# Mutating a minibinder against glycine cleavage system H protein

A phenylalanine on a strand of the target, flanked by valines and with acidic side chains nearby, is the landmark of this site. The target is glycine cleavage system H protein from an unclassified member of the Nitrosomonadales, and the binder is a 63-residue minibinder that meets it with two helices.

Target sequence: MRTINELKFSQDHVWLAHIDSNKYHLGITDFAQDLLGDIVFVDIKLNVAIPPNSPLGIIESVKTASDIVSPANIKVIGLNPLIEKSPETINDKPYETWICEITLDSDVEIDNLLNYEHYLDLIKE

Starting binder: SEEEKKEIYEEIKEPLTKELAKGFQEVRKVRNELGEAEFREKLEEVNEGFQESLEEVEEALNN

Predicted structure:
Amino acid sequence: MRTINELKFSQDHVWLAHIDSNKYHLGITDFAQDLLGDIVFVDIKLNVAIPPNSPLGIIESVKTASDIVSPANIKVIGLNPLIEKSPETINDKPYETWICEITLDSDVEIDNLLNYEHYLDLIKE
Amino acid sequence: SEEEKKEIYEEIKEPLTKELAKGFQEVRKVRNELGEAEFREKLEEVNEGFQESLEEVEEALNN
């Protein structure tokens, strides 16, 4: 079980949770989920390297579509099987429902990411 | 009443939302035959059809 204070956050409302070695889980914040509305579909690029600020996938909701924007130089190495079958699970538990597993080449890639307190300051606006 | 209209709307919206999800899955089945832009365009078309259906329901309930 991870705590929200252990997560790193991006300005594009993506969170990263460290799992093991250079592996992380990636998901979206509850703030992003609220903006999107009911999520009904997620599609993720697998086994490709993705630079920062580039789309790693797409989320479709009942209201709109949005890119999932990579916070760093990542490689997507796996999709949460739950997301293929039941993407709406994100709507209830965005911090428990990771979307994909990624690798980072270096921890320096996430030095600019926010802790939760700073992320809360960001979304106040 | 406005409460009755809201209840009817939600009863109709749920199956439409399930059809939306199915529509996205049908596009995914053929994504290997599509480029990135065409894939995104077809997903958008599915959403537009859903929004049109919702607008029709809202119009019927309010008129």

Structures and outcomes here are computed, not measured, so every verdict on binding is a prediction from a modelled interface.

At the start, the binder's Leu20, Phe24, Gln25, Leu43 and Phe50 cover a hydrophobic patch formed by the target's Val40, Phe41, Ile58 and Val62. Binder arginines pair with the target's Asp43 and Asp67. Each trial mutates the best design so far, which we call the template.

## Trial 1: Q25L and R40L

Together, Q25L and R40L are expected to lower affinity sharply. In the template, Gln25 on the first helix rests against the target's Phe41, and Arg40 on the second forms a salt bridge with the target's Asp67. The variant has no reliable bound model. Leucine cannot pair with a carboxylate, which is a plausible cost, but either mutation could be responsible.

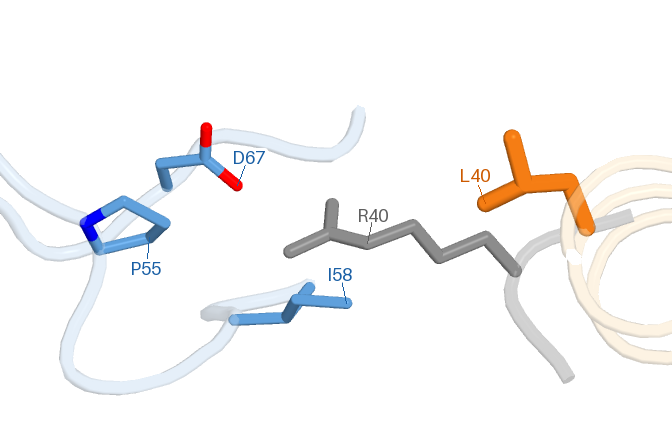
R40L near the target's Pro55, Ile58 and Asp67, with the old side chain gray, the new one orange and target residues blue. Only one of the repeated predictions is pictured each time, with dashes for its possible hydrogen bonds; a bond that most other predictions lack is treated as absent in the text.

## Trial 2: E14K and R28K

The prediction for E14K with R28K is favorable. Both lie on the first helix, where position 14 makes no steady contact before or after. Lys28 keeps the arginine's packing on the target's Phe41 and its salt bridge to Asp43, but gives up a hydrogen bond to the Val42 backbone. These contacts do not explain the gain, though the added positive charge at 14 might suit an acidic target. Both mutations enter the template.

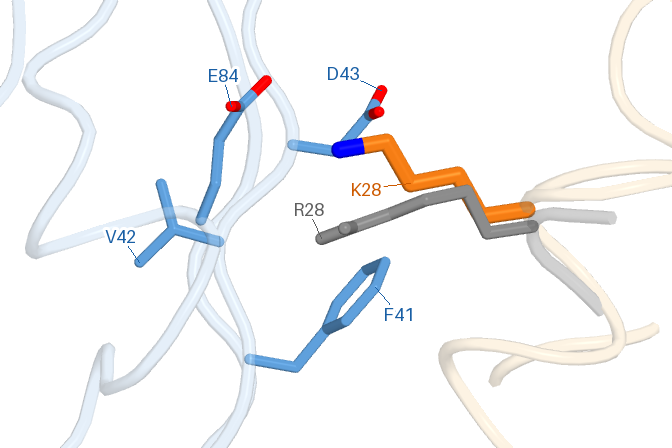
R28K with the target's Phe41, Val42, Asp43 and Glu84.

## Trial 3: T17V and F24Y

Per the model, T17V with F24Y probably weakens binding severely. The binder's Thr17 only grazes the target's Val40 and Val62, whereas Phe24 lies centrally against Val40, Phe41 and Glu60. Each mutation is small, one replacing a hydroxyl with a methyl and the other adding a hydroxyl, yet the pair cannot be docked with confidence.

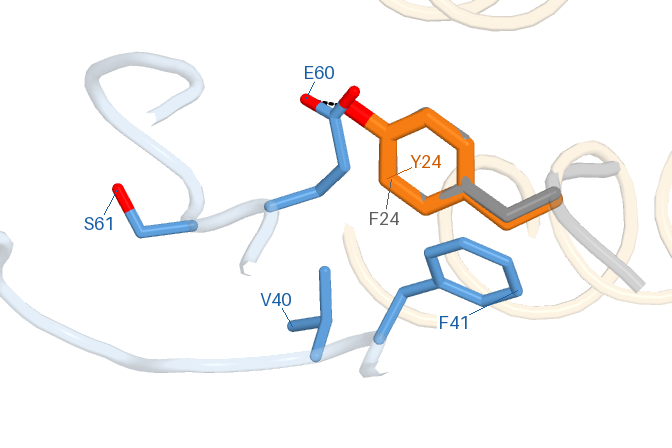
F24Y with the target's Val40, Phe41, Glu60 and Ser61.

## Trial 4: F24Y

With F24Y alone, the modelled interface is far worse than the template's. Again no dependable complex emerges, so tyrosine suffices for the loss and we learn little about Val17. Presumably the ring's snug position against the target's Val40, Phe41 and Glu60 leaves the extra hydroxyl without room or a well-placed partner.

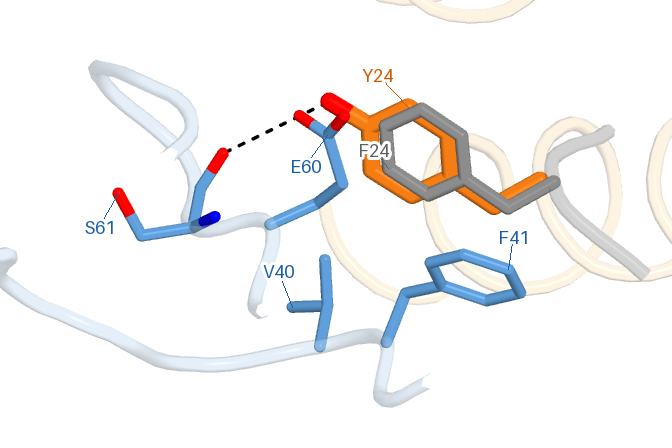
F24Y beside the target's Val40, Phe41, Glu60 and Ser61.

## Trial 5: K28M

K28M probably leaves the binder holding the target much less tightly. The binder's Lys28 does two jobs, laying its aliphatic stem on the target's Phe41 and its amine against Asp43. Methionine has similar reach but no charge, and the predicted binding mode becomes uncertain. Since arginine and lysine both serve here, the positive charge appears to be what matters.

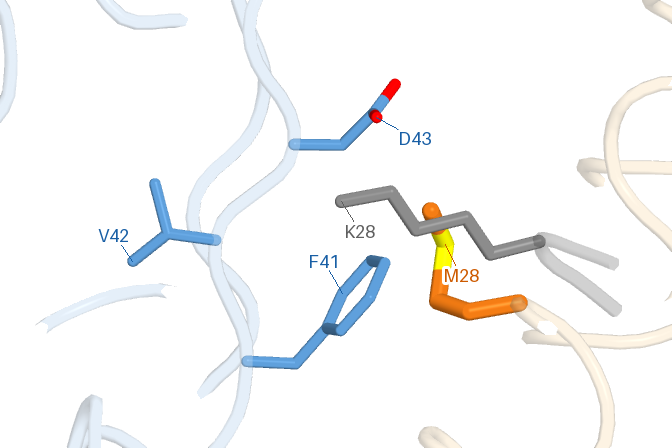
K28M with the target's Phe41, Val42 and Asp43.

## Trial 6: A21L

A21L is expected to reduce affinity greatly. The binder's Ala21 faces the target from the first helix and just brushes Val40. With leucine there is no trustworthy pose to inspect. The likeliest reading is that the helix passes too close to the target for a larger side chain to fit.

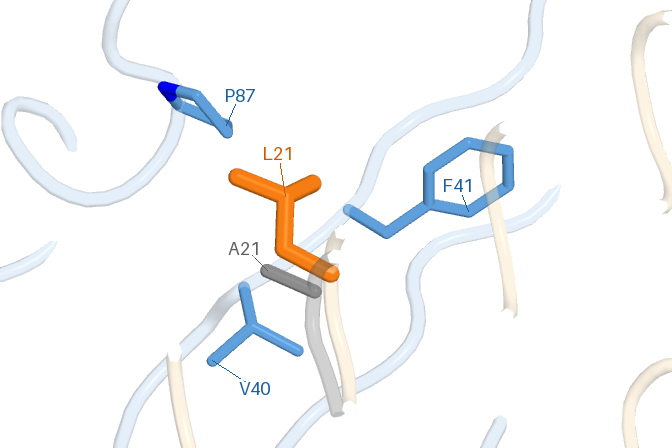
A21L near the target's Val40, Phe41 and Pro87.

## Trial 7: F24Y and L43Q

F24Y combined with L43Q is predicted to be strongly unfavorable. The binder's Leu43, on the second helix, packs against the target's Phe41 and Ile58, so it flanks the same aromatic ring as Phe24. The variant finds no convincing placement. An amide seems ill suited to that greasy surface, but tyrosine already does this much harm alone.

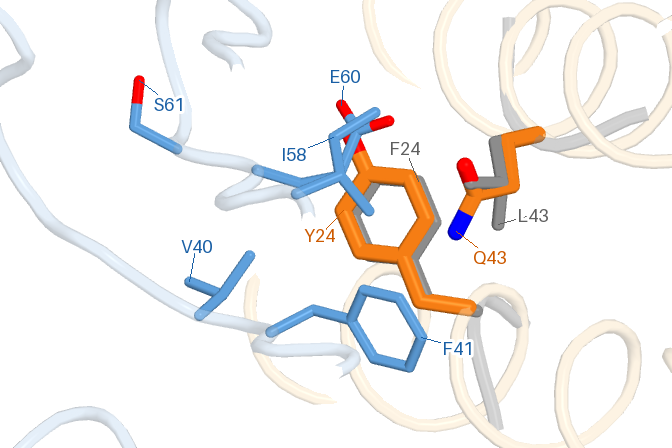
F24Y and L43Q laid onto the earlier design's pose, with the target's Val40, Phe41, Ile58, Glu60 and Ser61.

## Trial 8: F24Y and R40E

The model suggests that F24Y with R40E lowers affinity steeply. Glutamate replaces the binder arginine that pairs with the target's Asp67, which should turn attraction into repulsion. The bound arrangement is again unresolved, however, and with Tyr24 present we cannot tell what the charge reversal costs.

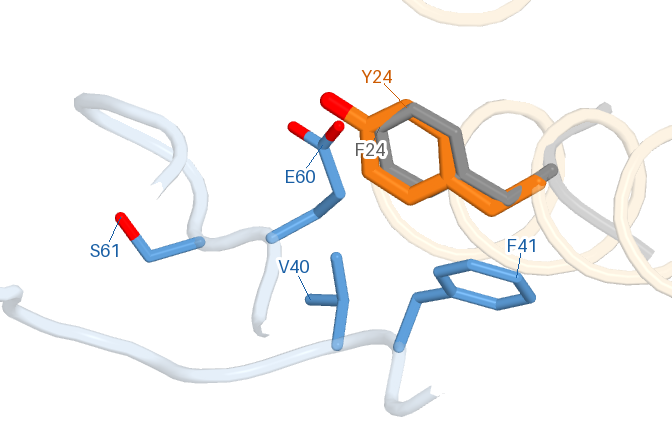
F24Y in this variant, laid onto the earlier design's pose, with the target's Val40, Phe41, Glu60 and Ser61.

## Trial 9: Q51L

For Q51L, the computed interface is likely worse than the template's. The binder's Gln51, on the second helix, hydrogen-bonds to the backbone of Val62 in a target loop. Leucine cannot make that bond and only skims Val62 and Lys63, so it seems to trade a specific polar contact for very little packing.

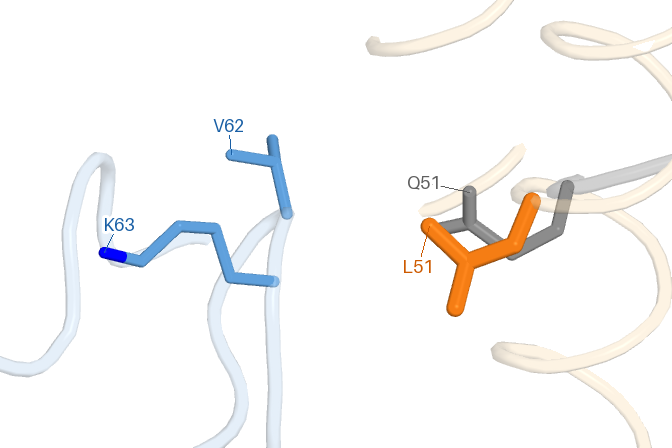
Q51L with the target's Val62 and Lys63.

## Trial 10: F24W and N47R

F24W with N47R is predicted to leave the binder less tightly bound. Trp24 keeps the phenylalanine's partners on the target, Val40, Phe41 and Glu60. On the second helix, Asn47 hardly reaches the target's Ser61 and Val62, while Arg47 forms a salt bridge with Glu60, hydrogen-bonds to the Ser61 and Thr64 backbone, and packs on Thr64 and Ala65.

Elsewhere, the binder's Leu20 leaves the target's Val40 and Gln51 loses its backbone bond. The larger ring may be displacing its neighbors despite the arginine's new contacts.

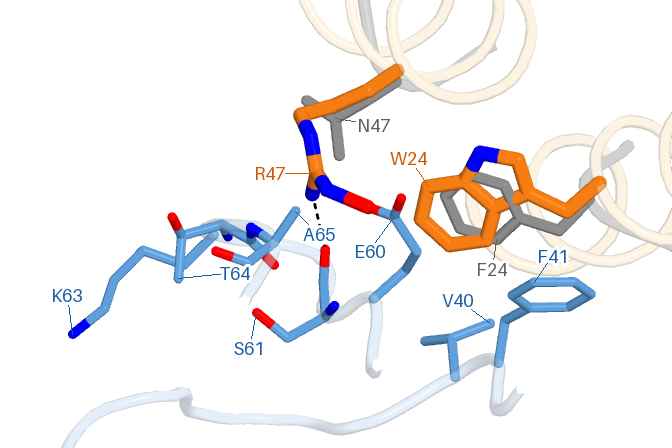
F24W and N47R with the target's Val40, Phe41, Glu60, Ser61, Lys63, Thr64 and Ala65.

## Trial 11: Q51F

Q51F is expected to lower affinity for the target. The new ring does pack, against the target's Lys63, but the hydrogen bond to the Val62 backbone is gone. As with leucine, a hydrophobic side chain apparently offers this loop less than the amide does.

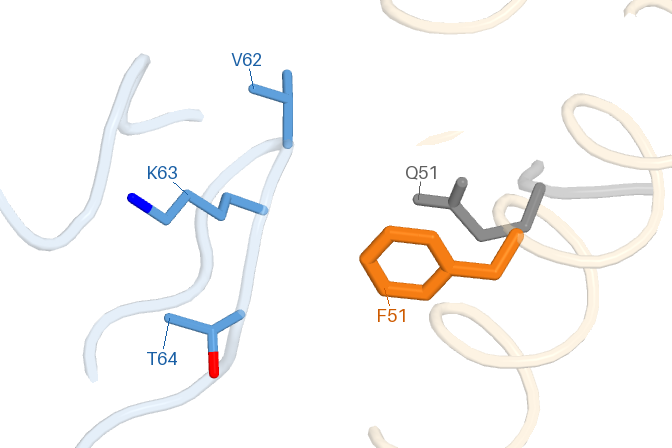
Q51F with the target's Val62, Lys63 and Thr64.

## Trial 12: N47R

On its own, N47R gives a favorable prediction. Where asparagine falls short, arginine reaches the target's Glu60 for a salt bridge and packs on Thr64. That seems to outweigh the loss of the binder's Gln51 backbone bond. It also points to tryptophan as the liability in trial 10. Arg47 joins the template.

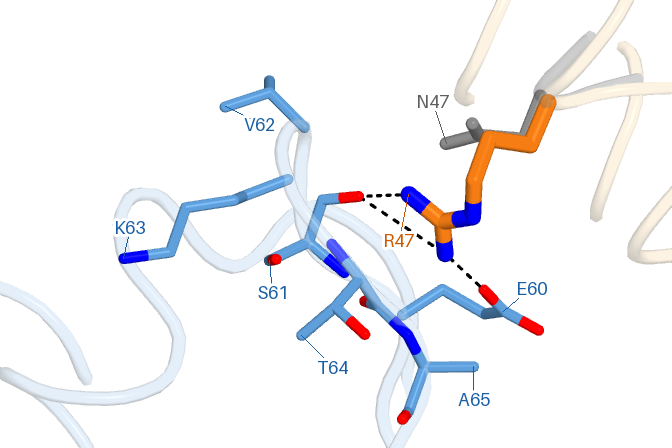
N47R beside the target's Glu60, Ser61, Val62, Lys63, Thr64 and Ala65.

## Trial 13: F24S and R40H

According to the model, F24S with R40H probably cuts affinity drastically. Ser24 still touches the target's Phe41 and hydrogen-bonds to Glu60, but no longer covers Val40. His40 packs on the target's Ile58 instead of pairing with Asp67.

Among the other binder residues, Arg47 gains contact with the target's Val62, Gln51 recovers its backbone bond, and Leu43 loses a contact with Glu60. The small gains seem poor compensation for a central ring and a salt bridge, whose costs we cannot separate.

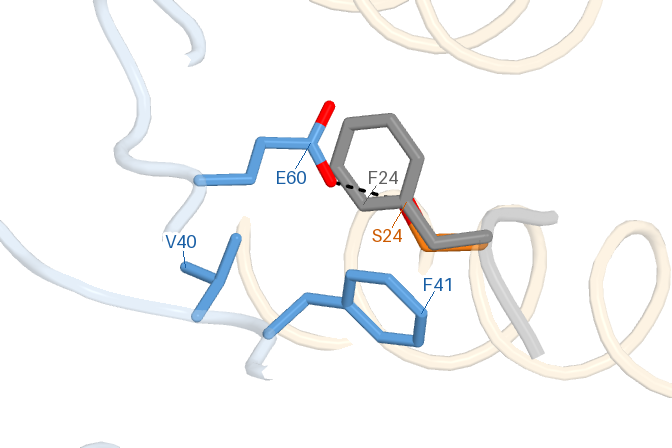
F24S with the target's Val40, Phe41 and Glu60.

## Trial 14: F39H

The interface modelled for F39H is likely poorer than the template's. The binder's Phe39, on the second helix, packs against the target's Asp43. Histidine makes no steady contact, and the binder's Leu43 also comes off the target's Phe41. The larger, less polar ring may therefore help position its neighbor as well as touching the target.

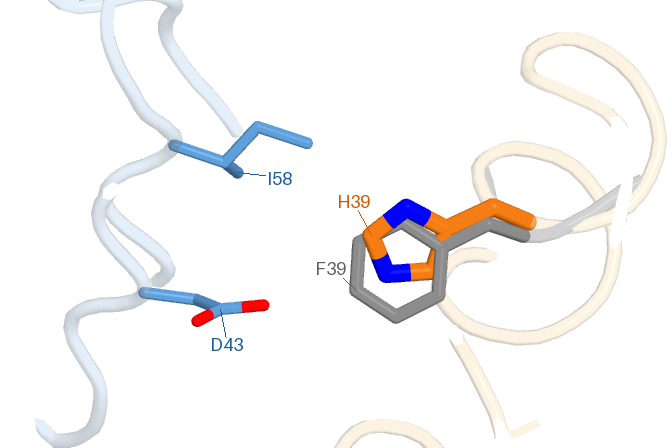
F39H with the target's Asp43 and Ile58.

## Trial 15: A37G and R47Q

A37G with R47Q is predicted to tighten binding. Position 37, on the second helix, has no steady target contact as either residue. Gln47 replaces the arginine's salt bridge and Thr64 packing with hydrogen bonds to the target's Glu60 and the Ser61 backbone. The binder's Gln51 regains its bond to the Val62 backbone, while Leu43 loses contact with Glu60.

Glutamine may be long enough to engage the target yet compact enough to leave Gln51 undisturbed, although a contribution from glycine cannot be excluded. Both mutations are carried forward.

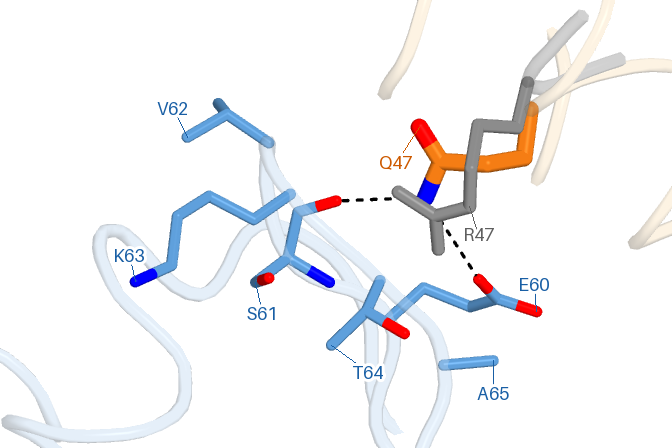
R47Q with the target's Glu60, Ser61, Val62, Lys63, Thr64 and Ala65.

## Trial 16: L20W

L20W is expected to weaken binding greatly. The binder's Leu20, on the first helix, spans the target's Val40 and Val62, but tryptophan holds no steady contact. The binder's Thr17 now packs on Val40, and Lys28 loses its salt bridge to the target's Asp43. This suggests that the indole does not fit and the helix shifts.

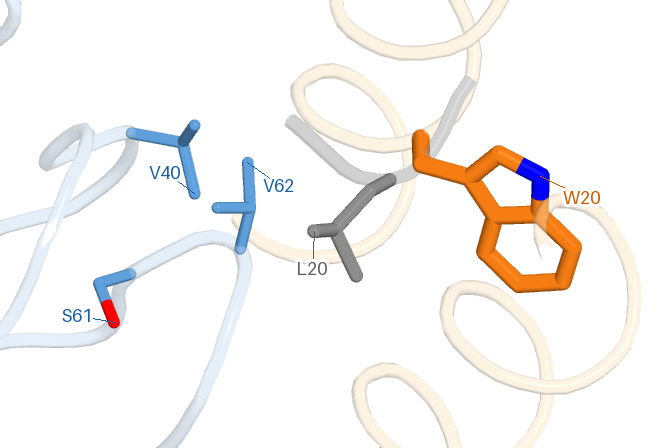
L20W with the target's Val40, Ser61 and Val62.

## Trial 17: L20V

The prediction for L20V is unfavorable, though less so than for tryptophan. Valine keeps neither of leucine's contacts with the two target valines, probably because it is too short. The binder's Gln47 adds packing and a backbone hydrogen bond at the target's Thr64, but these do not appear to make up the loss.

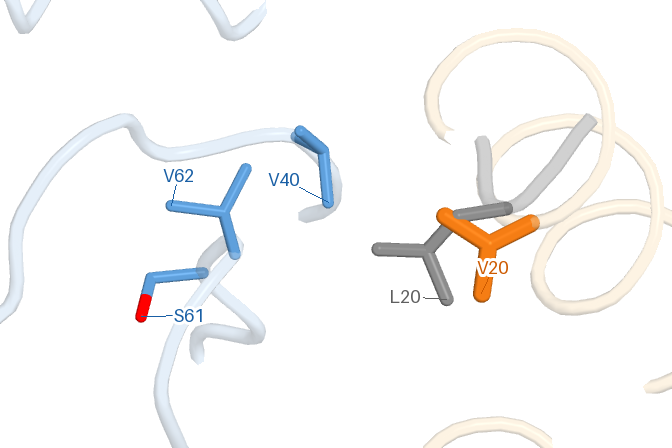
L20V beside the target's Val40, Ser61 and Val62.

## The resulting design

The best design is that of trial 15, which differs from the start by E14K, R28K, A37G and N47Q. It is predicted to bind far better than the starting binder, with a confidently modelled interface.

Final binder: SEEEKKEIYEEIKKPLTKELAKGFQEVKKVRNELGEGEFREKLEEVQEGFQESLEEVEEALNN

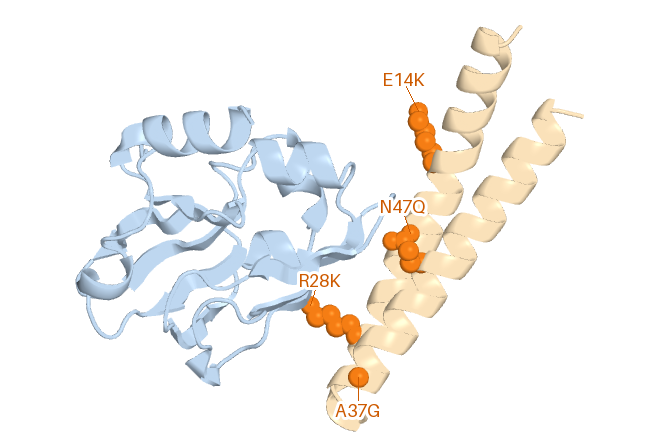
The whole final complex, with the target pale blue, the binder pale orange and the side chains that differ from the start as orange spheres.

## What this target wants from a binder

The predictions favor closely fitted hydrophobic side chains over the target's Val40, Phe41, Ile58 and Val62. On the binder, that means phenylalanine at 24, leucine at 20 and a small residue at 21, with Phe39 alongside. Leu43 and Phe50 complete the patch, though neither is tested alone.

Around this core, the models favor positive charges facing the target's carboxylates. The evidence is clearest for the binder's Lys28 against Asp43. Arg31 also pairs with Asp43 and Arg40 with Asp67, but their contributions are not isolated. Along the target's Glu60 to Val62, the preference is for polar side chains with enough reach, and the best design has glutamine at both 47 and 51.

The changes predicted to hurt are a hydroxyl or extra bulk on the ring at 24, a much larger or a shorter residue at 20, bulk at 21, loss of charge at 28, histidine at 39 and hydrophobic replacements at 51.